# An antibody Fv against a DUF1858 protein, replacement by replacement

The starting design was an antibody Fv set against a small, largely helical DUF1858 domain-containing protein from Bacillota. All structures and binding outcomes described here were predicted by computation, and none was measured in a laboratory.

Target sequence: MEKVLNIHESIFDMVSRHPEVVGIMVELGFKDIAKPGMLQTAGRIMTLSKGMKLKKMNMETVRLTFQQHGFHVIE

Starting design: VH: EVQLLESGGGLVQPGGSLRLSCAASGFTFGDNSMSWVRQAPGKGLELVSDIFSKDNGGATYYSDSVKDRFTISRDDSKNTLYLQMNSLRAEDTAVYYCTVDLDDDDEYWGQGTLVTVSS VL: DIQLTQSPSSLSASVGDRVTITCRASQSLRYGGIDFLHWYQQKPGKAPKLLIYRASILQSGVPSRFSGSGSGTDFTLTISSLQPEDFATYYCQHAYVDGSTFGGGTKVEIK

Backbone model:
């Protein structure tokens, strides 16, 4: 079954369902999410959508990277 | 050039307090997460605390060994990281380093400041 | 609670020798295709220096004689041809969402 992520849900919720998301976020360039304590604090209010705006990252890059790991990303 | 200069270490009695400072230069201070790491004499390294950038809400993390006794903070107007240490114990005796992890491959450490907790 | 076990705790070797140091984790450090295991060098009286991050990626400015390998629970730091300046203690580190831990260190002495 294909795994589904919404870019507007919190990173904390994404990881709670799919722990491997932390590593994928780091691969995309969101290194801080793996640091001790970040997920449990900022990760509760941060979303993939917000992170993409901060890093000026386009949706296609995000979609392709997650797709390589078996995720279907919706907006 | 990136520089990190710790200060404020010294000899203090058990139960006492001490405030460490780390003066930073050579990078955009407020955009970066910073940490304190310590090393007891003749021992290995231990993460003490993290403070995250303002983009990440300035959230903090403490190891269990220092939680509720130590407070990490930053003053972006002075480019300075702080560690307030209260209720000090002999096991807090260590060299304390401040560190910053800049974009991707760049990680910098200060020279350290020695804290000795002894009667 | 993840434990990192380094071996050996110390070793002596000659200039030009190939040196290997191991780090074994009590559980897998691999998440989403990334191994969250890092290697540090510390020379006497100096702050630690990051050598290798994410098991195998060489930090900028680190000589190519250093390399990292392994995945999951078993990791190796290799110095292909030991130099006099490589006298140091080497630490592995795991840092992830729930905390950070360092290995006990490996002291490398040059004969």

Numbering runs sequentially along each chain, without an antibody scheme. Binder residues carry the label VH or VL, and unlabelled residues belong to the target.

The Fv closed around the target loop of Lys35, Pro36 and Gly37. VH Phe52 lay across Lys35, Gly37 and Met38, while the framework residues VH Leu47 and VH Tyr61 met Pro36. VL Val97 nestled among Val22, Ala34 and Leu39, and VL Ile34 and VL Phe36 covered the helix bearing Gly23 and Val26. Each mutant was made from the running best, initially this design, and compared with it.

## Around the target's central loop

The VH D50N mutant scored about level with the starting design and was not kept. The aspartate had only grazed Pro36, whereas the asparagine, which can donate a hydrogen bond, made one to its backbone. VL Ala95 also settled against Pro36, but these additions brought no clear gain in predicted binding.

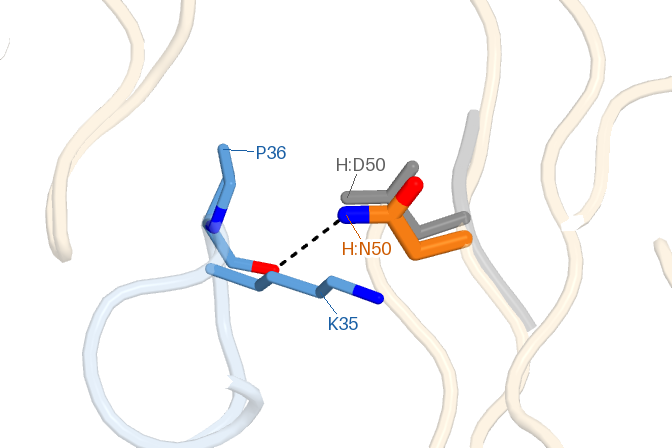
VH D50N beside target Lys35 and Pro36, with the old side chain in gray, the new one in orange and target residues in blue. Dashes in these pictures mark polar contacts in a single prediction; some don't hold up in repeat predictions, and the text doesn't count them.

VH D104G scored far below the running best. VH Asp104 had made only glancing contact with Lys31, yet the mutant could not be placed reliably on the target. So small a contact does not explain the loss; glycine may have loosened CDR-H3.

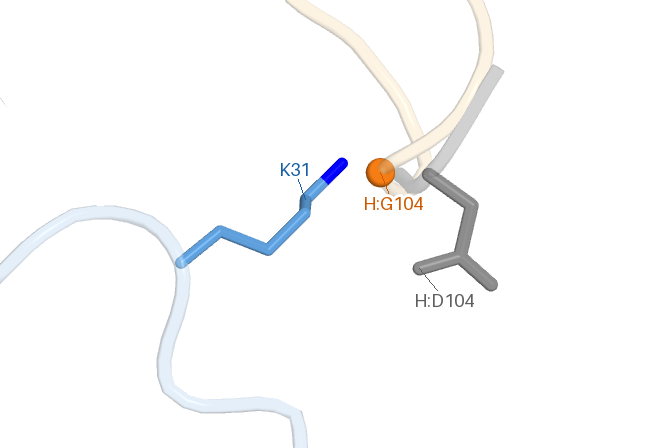
VH D104G laid onto the earlier design's pose, near target Lys31.

VL D35N made no appreciable difference and was set aside. Neither the acid nor its neutral amide held a lasting target contact from this CDR-L1 position, so the charge appeared to matter little.

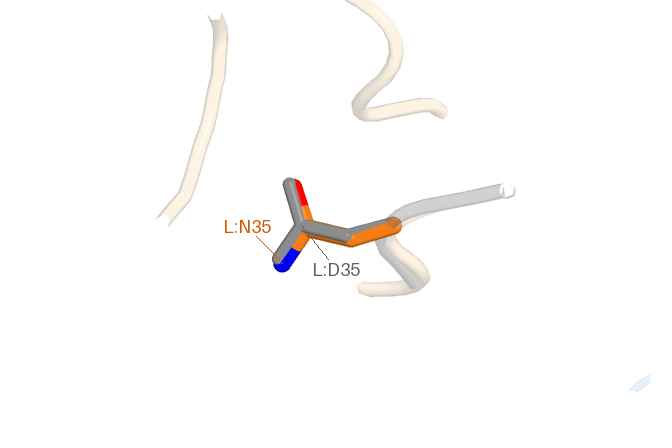
VL D35N, with no target residue close enough to be drawn.

The VL V97K mutant underperformed severely in silico. The CDR-L3 valine had combined nonpolar packing against Val22, Ala34 and Leu39 with main-chain hydrogen bonds to Ala34, Gly37 and Gln40. With lysine, no dependable pose emerged. A long, charged side chain probably could not fit this hydrophobic site without displacing the backbone as well.

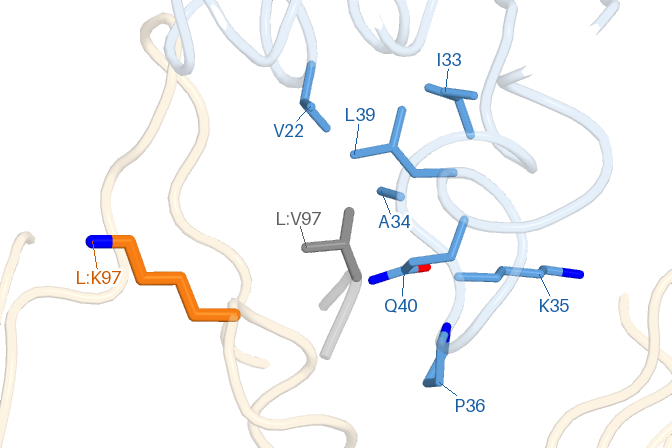
VL V97K laid onto the earlier design's pose, among target residues including Val22, Ala34, Leu39 and Gln40.

With VH D103R, the design roughly tied the running best, which stayed in place. Aspartate and arginine alike only brushed Lys31. Tolerance of a charge reversal suggested that this contact contributed little.

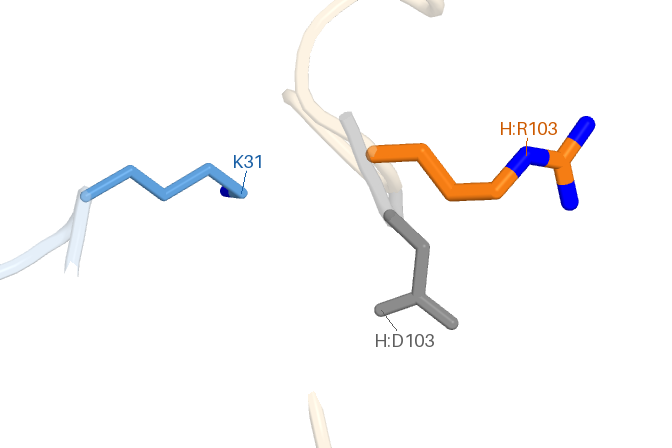
VH D103R near target Lys31.

The combination VH L102A/VL A95N/VL S100M scored below the running best. VL Asn95 gained packing against Pro36, but VH Ala102 lacked the leucine's backbone hydrogen bond to Lys31, and VL Met100 lost the serine's faint contact with Pro36. VH Ala59 also left Thr41, and VL Tyr96 left Ala34. The decline could not be assigned to any single replacement.

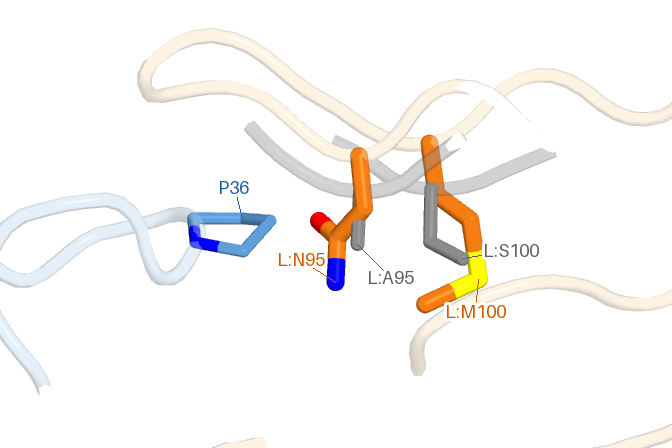
VL A95N and VL S100M with target Pro36.

VL A95E outperformed the starting design in silico and became the running best. Alanine had scarcely reached Ala34 and Pro36, whereas glutamate rested against Pro36 and formed a salt bridge with Lys35. It probably suited this loop because its methylene groups could meet the proline ring while its carboxylate paired with the lysine.

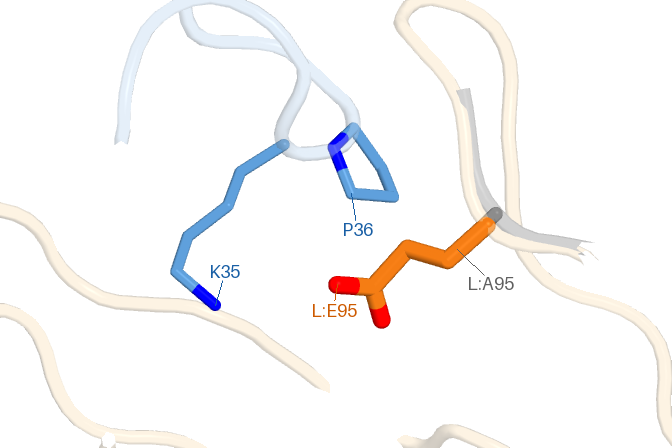
VL A95E with target Lys35 and Pro36.

VH S33M scored on a par with the new running best and was not adopted. In that design the serine only skimmed Asp32 and Met38. Methionine reached Lys35 and lay against it, but the extra packing did not translate into better predicted binding.

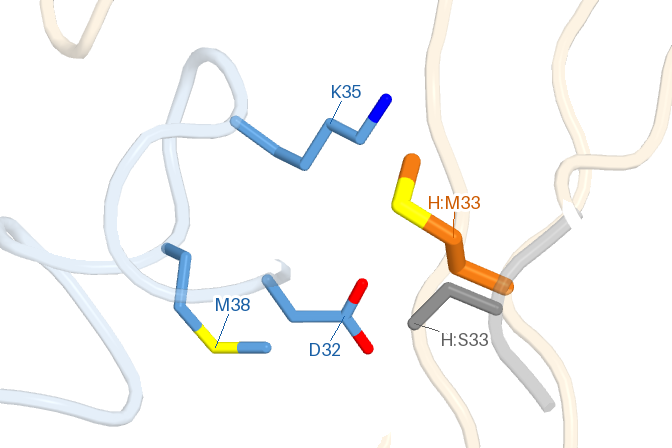
VH S33M with target Asp32, Lys35 and Met38.

## CDR-H2 and the surface from Met38 to Met46

The VH G57F mutant scored above the running best and was carried forward, retaining VL A95E. Glycine had made no persistent contact, while the phenyl ring spread over Ala42, Ile45 and Met46. VH Asn56 also gained contact with Ala42, and VH Ser33 with Lys35. Shielding this nonpolar patch from water was the likely source of the gain.

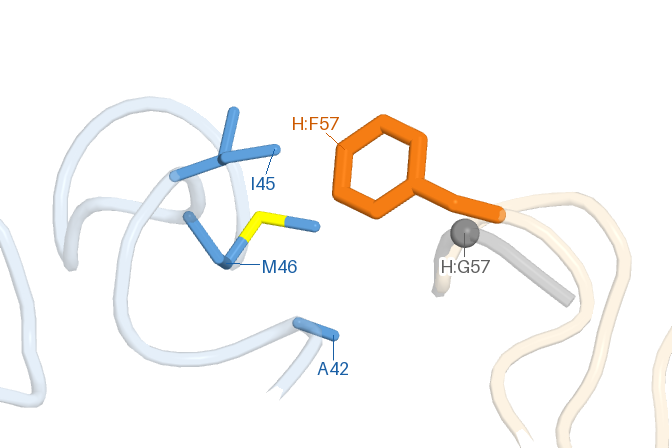
VH G57F with target Ala42, Ile45 and Met46.

VH F52T underperformed in silico. Phenylalanine had spanned Lys35, Gly37 and Met38, and the smaller threonine reached only Met38. The losses extended to its neighbours: VH Asn56 parted from Ala42, VH Ala59 from Thr41, and VH Tyr61 from Gly37. The ring seemed both to cover the target loop and to help seat the surrounding binder residues.

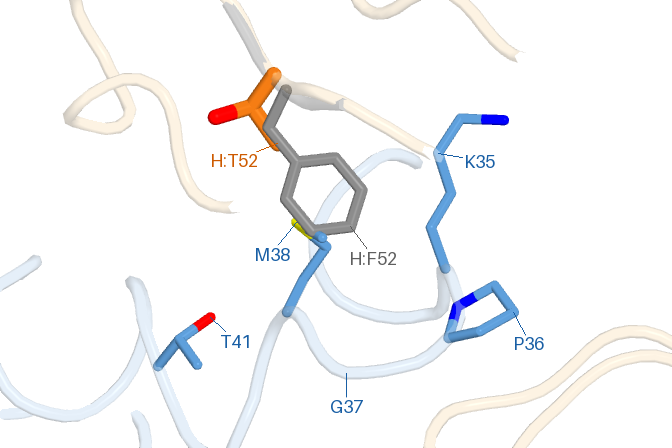
VH F52T with target Lys35, Pro36, Gly37, Met38 and Thr41.

## The VL loops and the rim of the interface

VL D98P scored far below the running best. The aspartate had only a marginal contact with Gln40, but the proline mutant gave no trustworthy pose. Proline restricts the backbone and removes an amide hydrogen, so it may have distorted the main chain through which the adjacent VL Val97 bonded to the target.

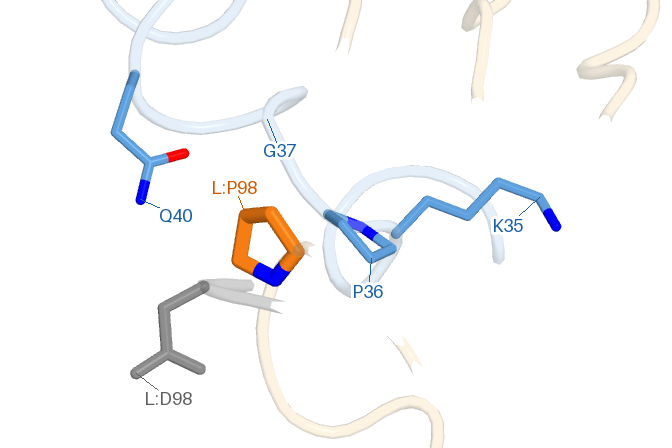
VL D98P laid onto the earlier design's pose, near target Lys35, Pro36, Gly37 and Gln40.

The mutant VH S33G/VL G32F/VL Y96A underperformed by a wide margin in silico. VL Phe32 found new packing on Pro19 and Glu20. However, VH Gly33 gave up the serine's hydrogen bond to Asp32 and contact with Lys35, and VL Ala96 could not reproduce the tyrosine's packing on Val22 and Ala34. Contacts from VH Leu47 to Pro36, VH Phe52 to Gly37 and VL Ile34 to Glu27 also disappeared. Losses near the centre plausibly outweighed a gain at the edge, although the replacements were not tested separately.

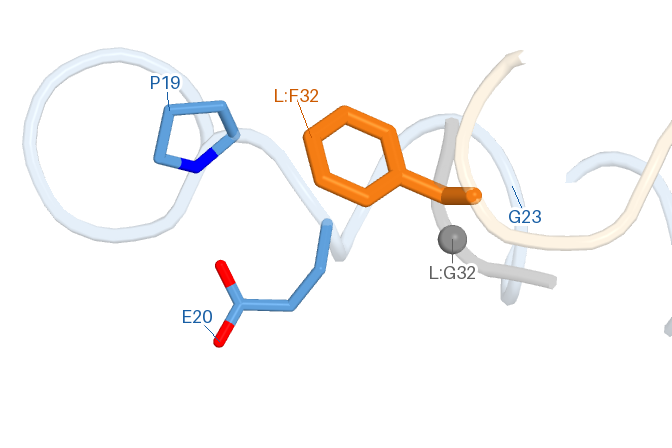
VL G32F with target Pro19, Glu20 and Gly23.

VH D55E left the design's standing essentially unchanged and was not retained. Both acids leaned on Leu54, and the extra methylene group found no new partner.

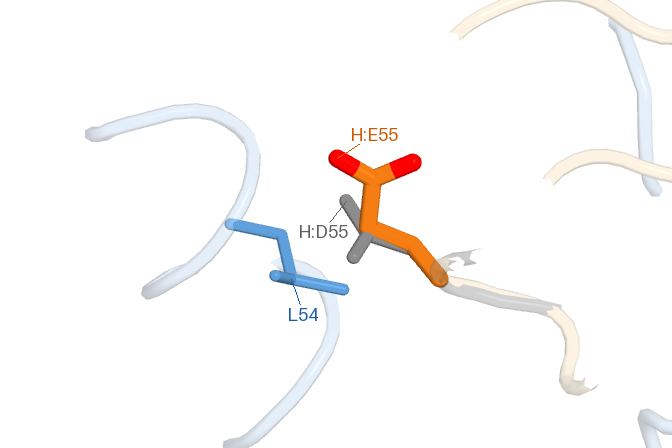
VH D55E beside target Leu54.

Together, VH D55F/VH L102K/VL F36Y scored below the running best. VH Phe55 kept the contact with Leu54, while VH Lys102 lost what had been a light touch on Lys31. VL Tyr36 held Ala34 but no longer met Val26. Elsewhere, VH Ser33 stopped packing against Lys35, VL Ile34 against Glu27, and VL Val97 against Val22. This mutant alone could not show which replacement was responsible.

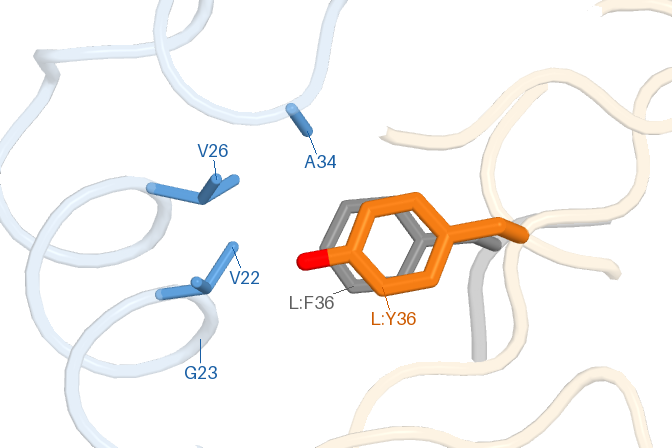
VL F36Y with target Val22, Gly23, Val26 and Ala34.

VH F57Y/VL Y31Q/VL F36Y came out about even with the running best and did not displace it. VH Tyr57 covered Ala42, Ile45 and Met46 as phenylalanine had, and VL Gln31 lost only a slight contact with Gly23. VL Tyr36 again missed Val26, and the same packing on Lys35, Glu27 and Val22 vanished. Since those losses were tolerated here, the preceding decline may have come from VH D55F or VH L102K, though compensation within this mutant remained possible.

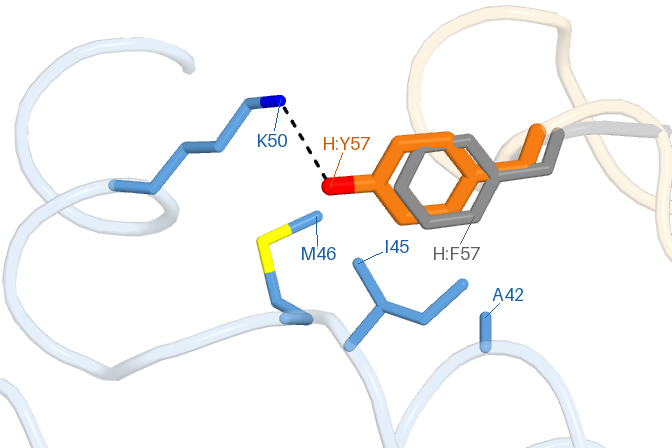
VH F57Y with target Ala42, Ile45, Met46 and Lys50.

The mutant VH G58Y/VH D103E/VL Y96F outperformed the running best in silico, and all three replacements were carried forward. VH Tyr58, like the glycine before it, had no stable target contact. VH Glu103 preserved a salt bridge to Lys55 that the aspartate had by then formed. VL Phe96 stayed on Val22 but released Ala34. VL Tyr31 gained packing on Pro19, while VH Ser33 lost Asp32 and Lys35, and VL Ile34 lost Val26. These contacts did not account for the improvement, and no individual replacement could be credited.

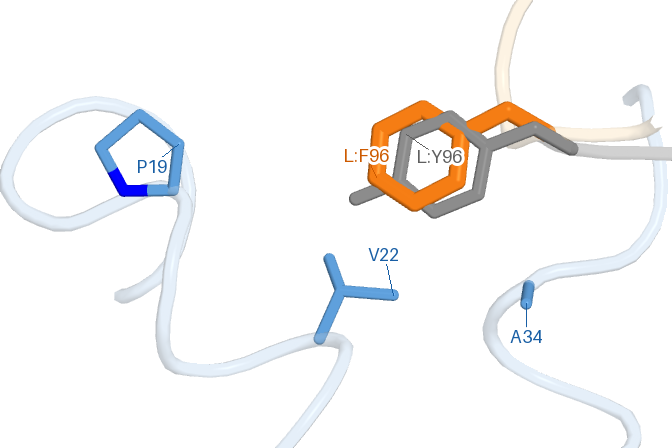
VL Y96F with target Pro19, Val22 and Ala34.

## The helix bearing Val22 and Val26

VL F96N scored below this running best. Asparagine exchanged the ring's packing on Val22 for a main-chain hydrogen bond with Ala34, and VL Phe36 picked up contact with Val22. Meanwhile, VL Tyr31 left Pro19 and VL Val97 lost its backbone bond to Gly37. The new contacts apparently could not substitute for an aromatic ring against the valine.

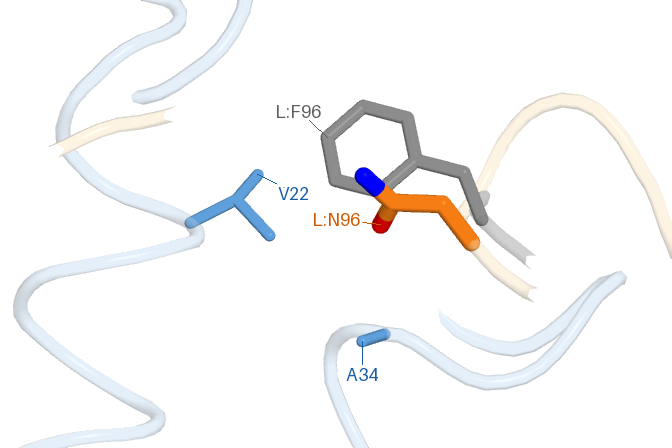
VL F96N with target Val22 and Ala34.

In silico, VL F36Q underperformed the running best. Phenylalanine had covered Gly23, Val26 and Ala34, whereas glutamine hardly reached Ala34. VH Ser33 regained Asp32 and VL Phe96 met Ala34, but contacts from VH Ala59 to Thr41, VH Leu102 to Lys31 and VL Tyr31 to Pro19 were lost. A flat ring probably matched this surface of small, nonpolar residues better than a flexible amide did.

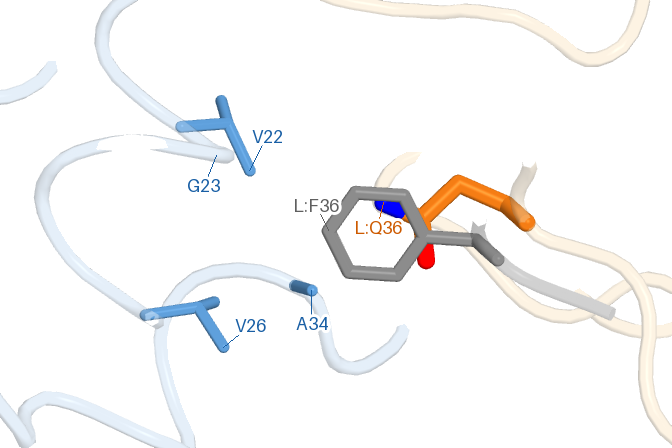
VL F36Q with target Val22, Gly23, Val26 and Ala34.

## The whole interface

The best design overall carried VH G57F/G58Y/D103E and VL A95E/Y96F. It scored far above the starting design, and its interface was predicted with confidence.

Final design: VH: EVQLLESGGGLVQPGGSLRLSCAASGFTFGDNSMSWVRQAPGKGLELVSDIFSKDNFYATYYSDSVKDRFTISRDDSKNTLYLQMNSLRAEDTAVYYCTVDLEDDDEYWGQGTLVTVSS VL: DIQLTQSPSSLSASVGDRVTITCRASQSLRYGGIDFLHWYQQKPGKAPKLLIYRASILQSGVPSRFSGSGSGTDFTLTISSLQPEDFATYYCQHEFVDGSTFGGGTKVEIK

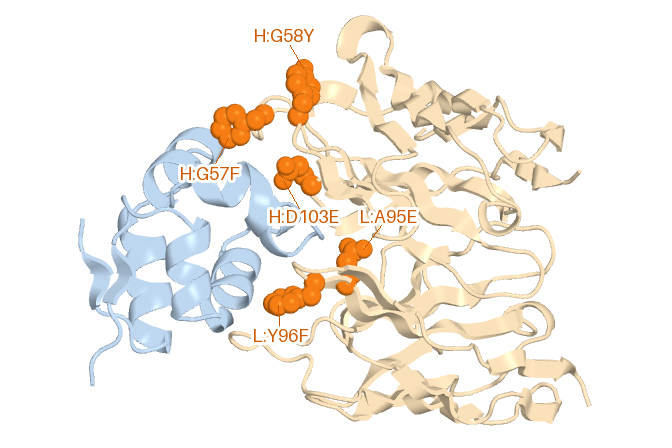
The final complex, with the target in pale blue, the binder in pale orange and the side chains that differ from the start as orange spheres.

The predictions favored a binder that gripped the target's central loop and covered the nonpolar surfaces on either side. VL Val97 supplied a compact hydrophobic side chain for Val22 and Leu39, with its backbone bonded to Ala34, Gly37 and Gln40. Aromatic rings were preferred at VH 52 over the loop, at VH 57 over Ala42, Ile45 and Met46, at VL 36 over Gly23, Val26 and Ala34, and at VL 96 against Val22. Either phenylalanine or tyrosine appeared serviceable at VH 57 and VL 96.

Acidic side chains suited the target's lysines in the models. Glutamate was favored over alanine at VL 95, although in the final complex it packed against Pro36 while VH Asp101 made the salt bridge to Lys35. VH Glu103 paired with Lys55.

The predictions argued most strongly against lysine at VL 97, proline at VL 98 and glycine at VH 104, and also against trading the rings at VH 52, VL 36 or VL 96 for smaller polar side chains. They favored keeping those rings and the backbone contacts of CDR-L3 intact, then extending onto uncovered hydrophobic surface nearby.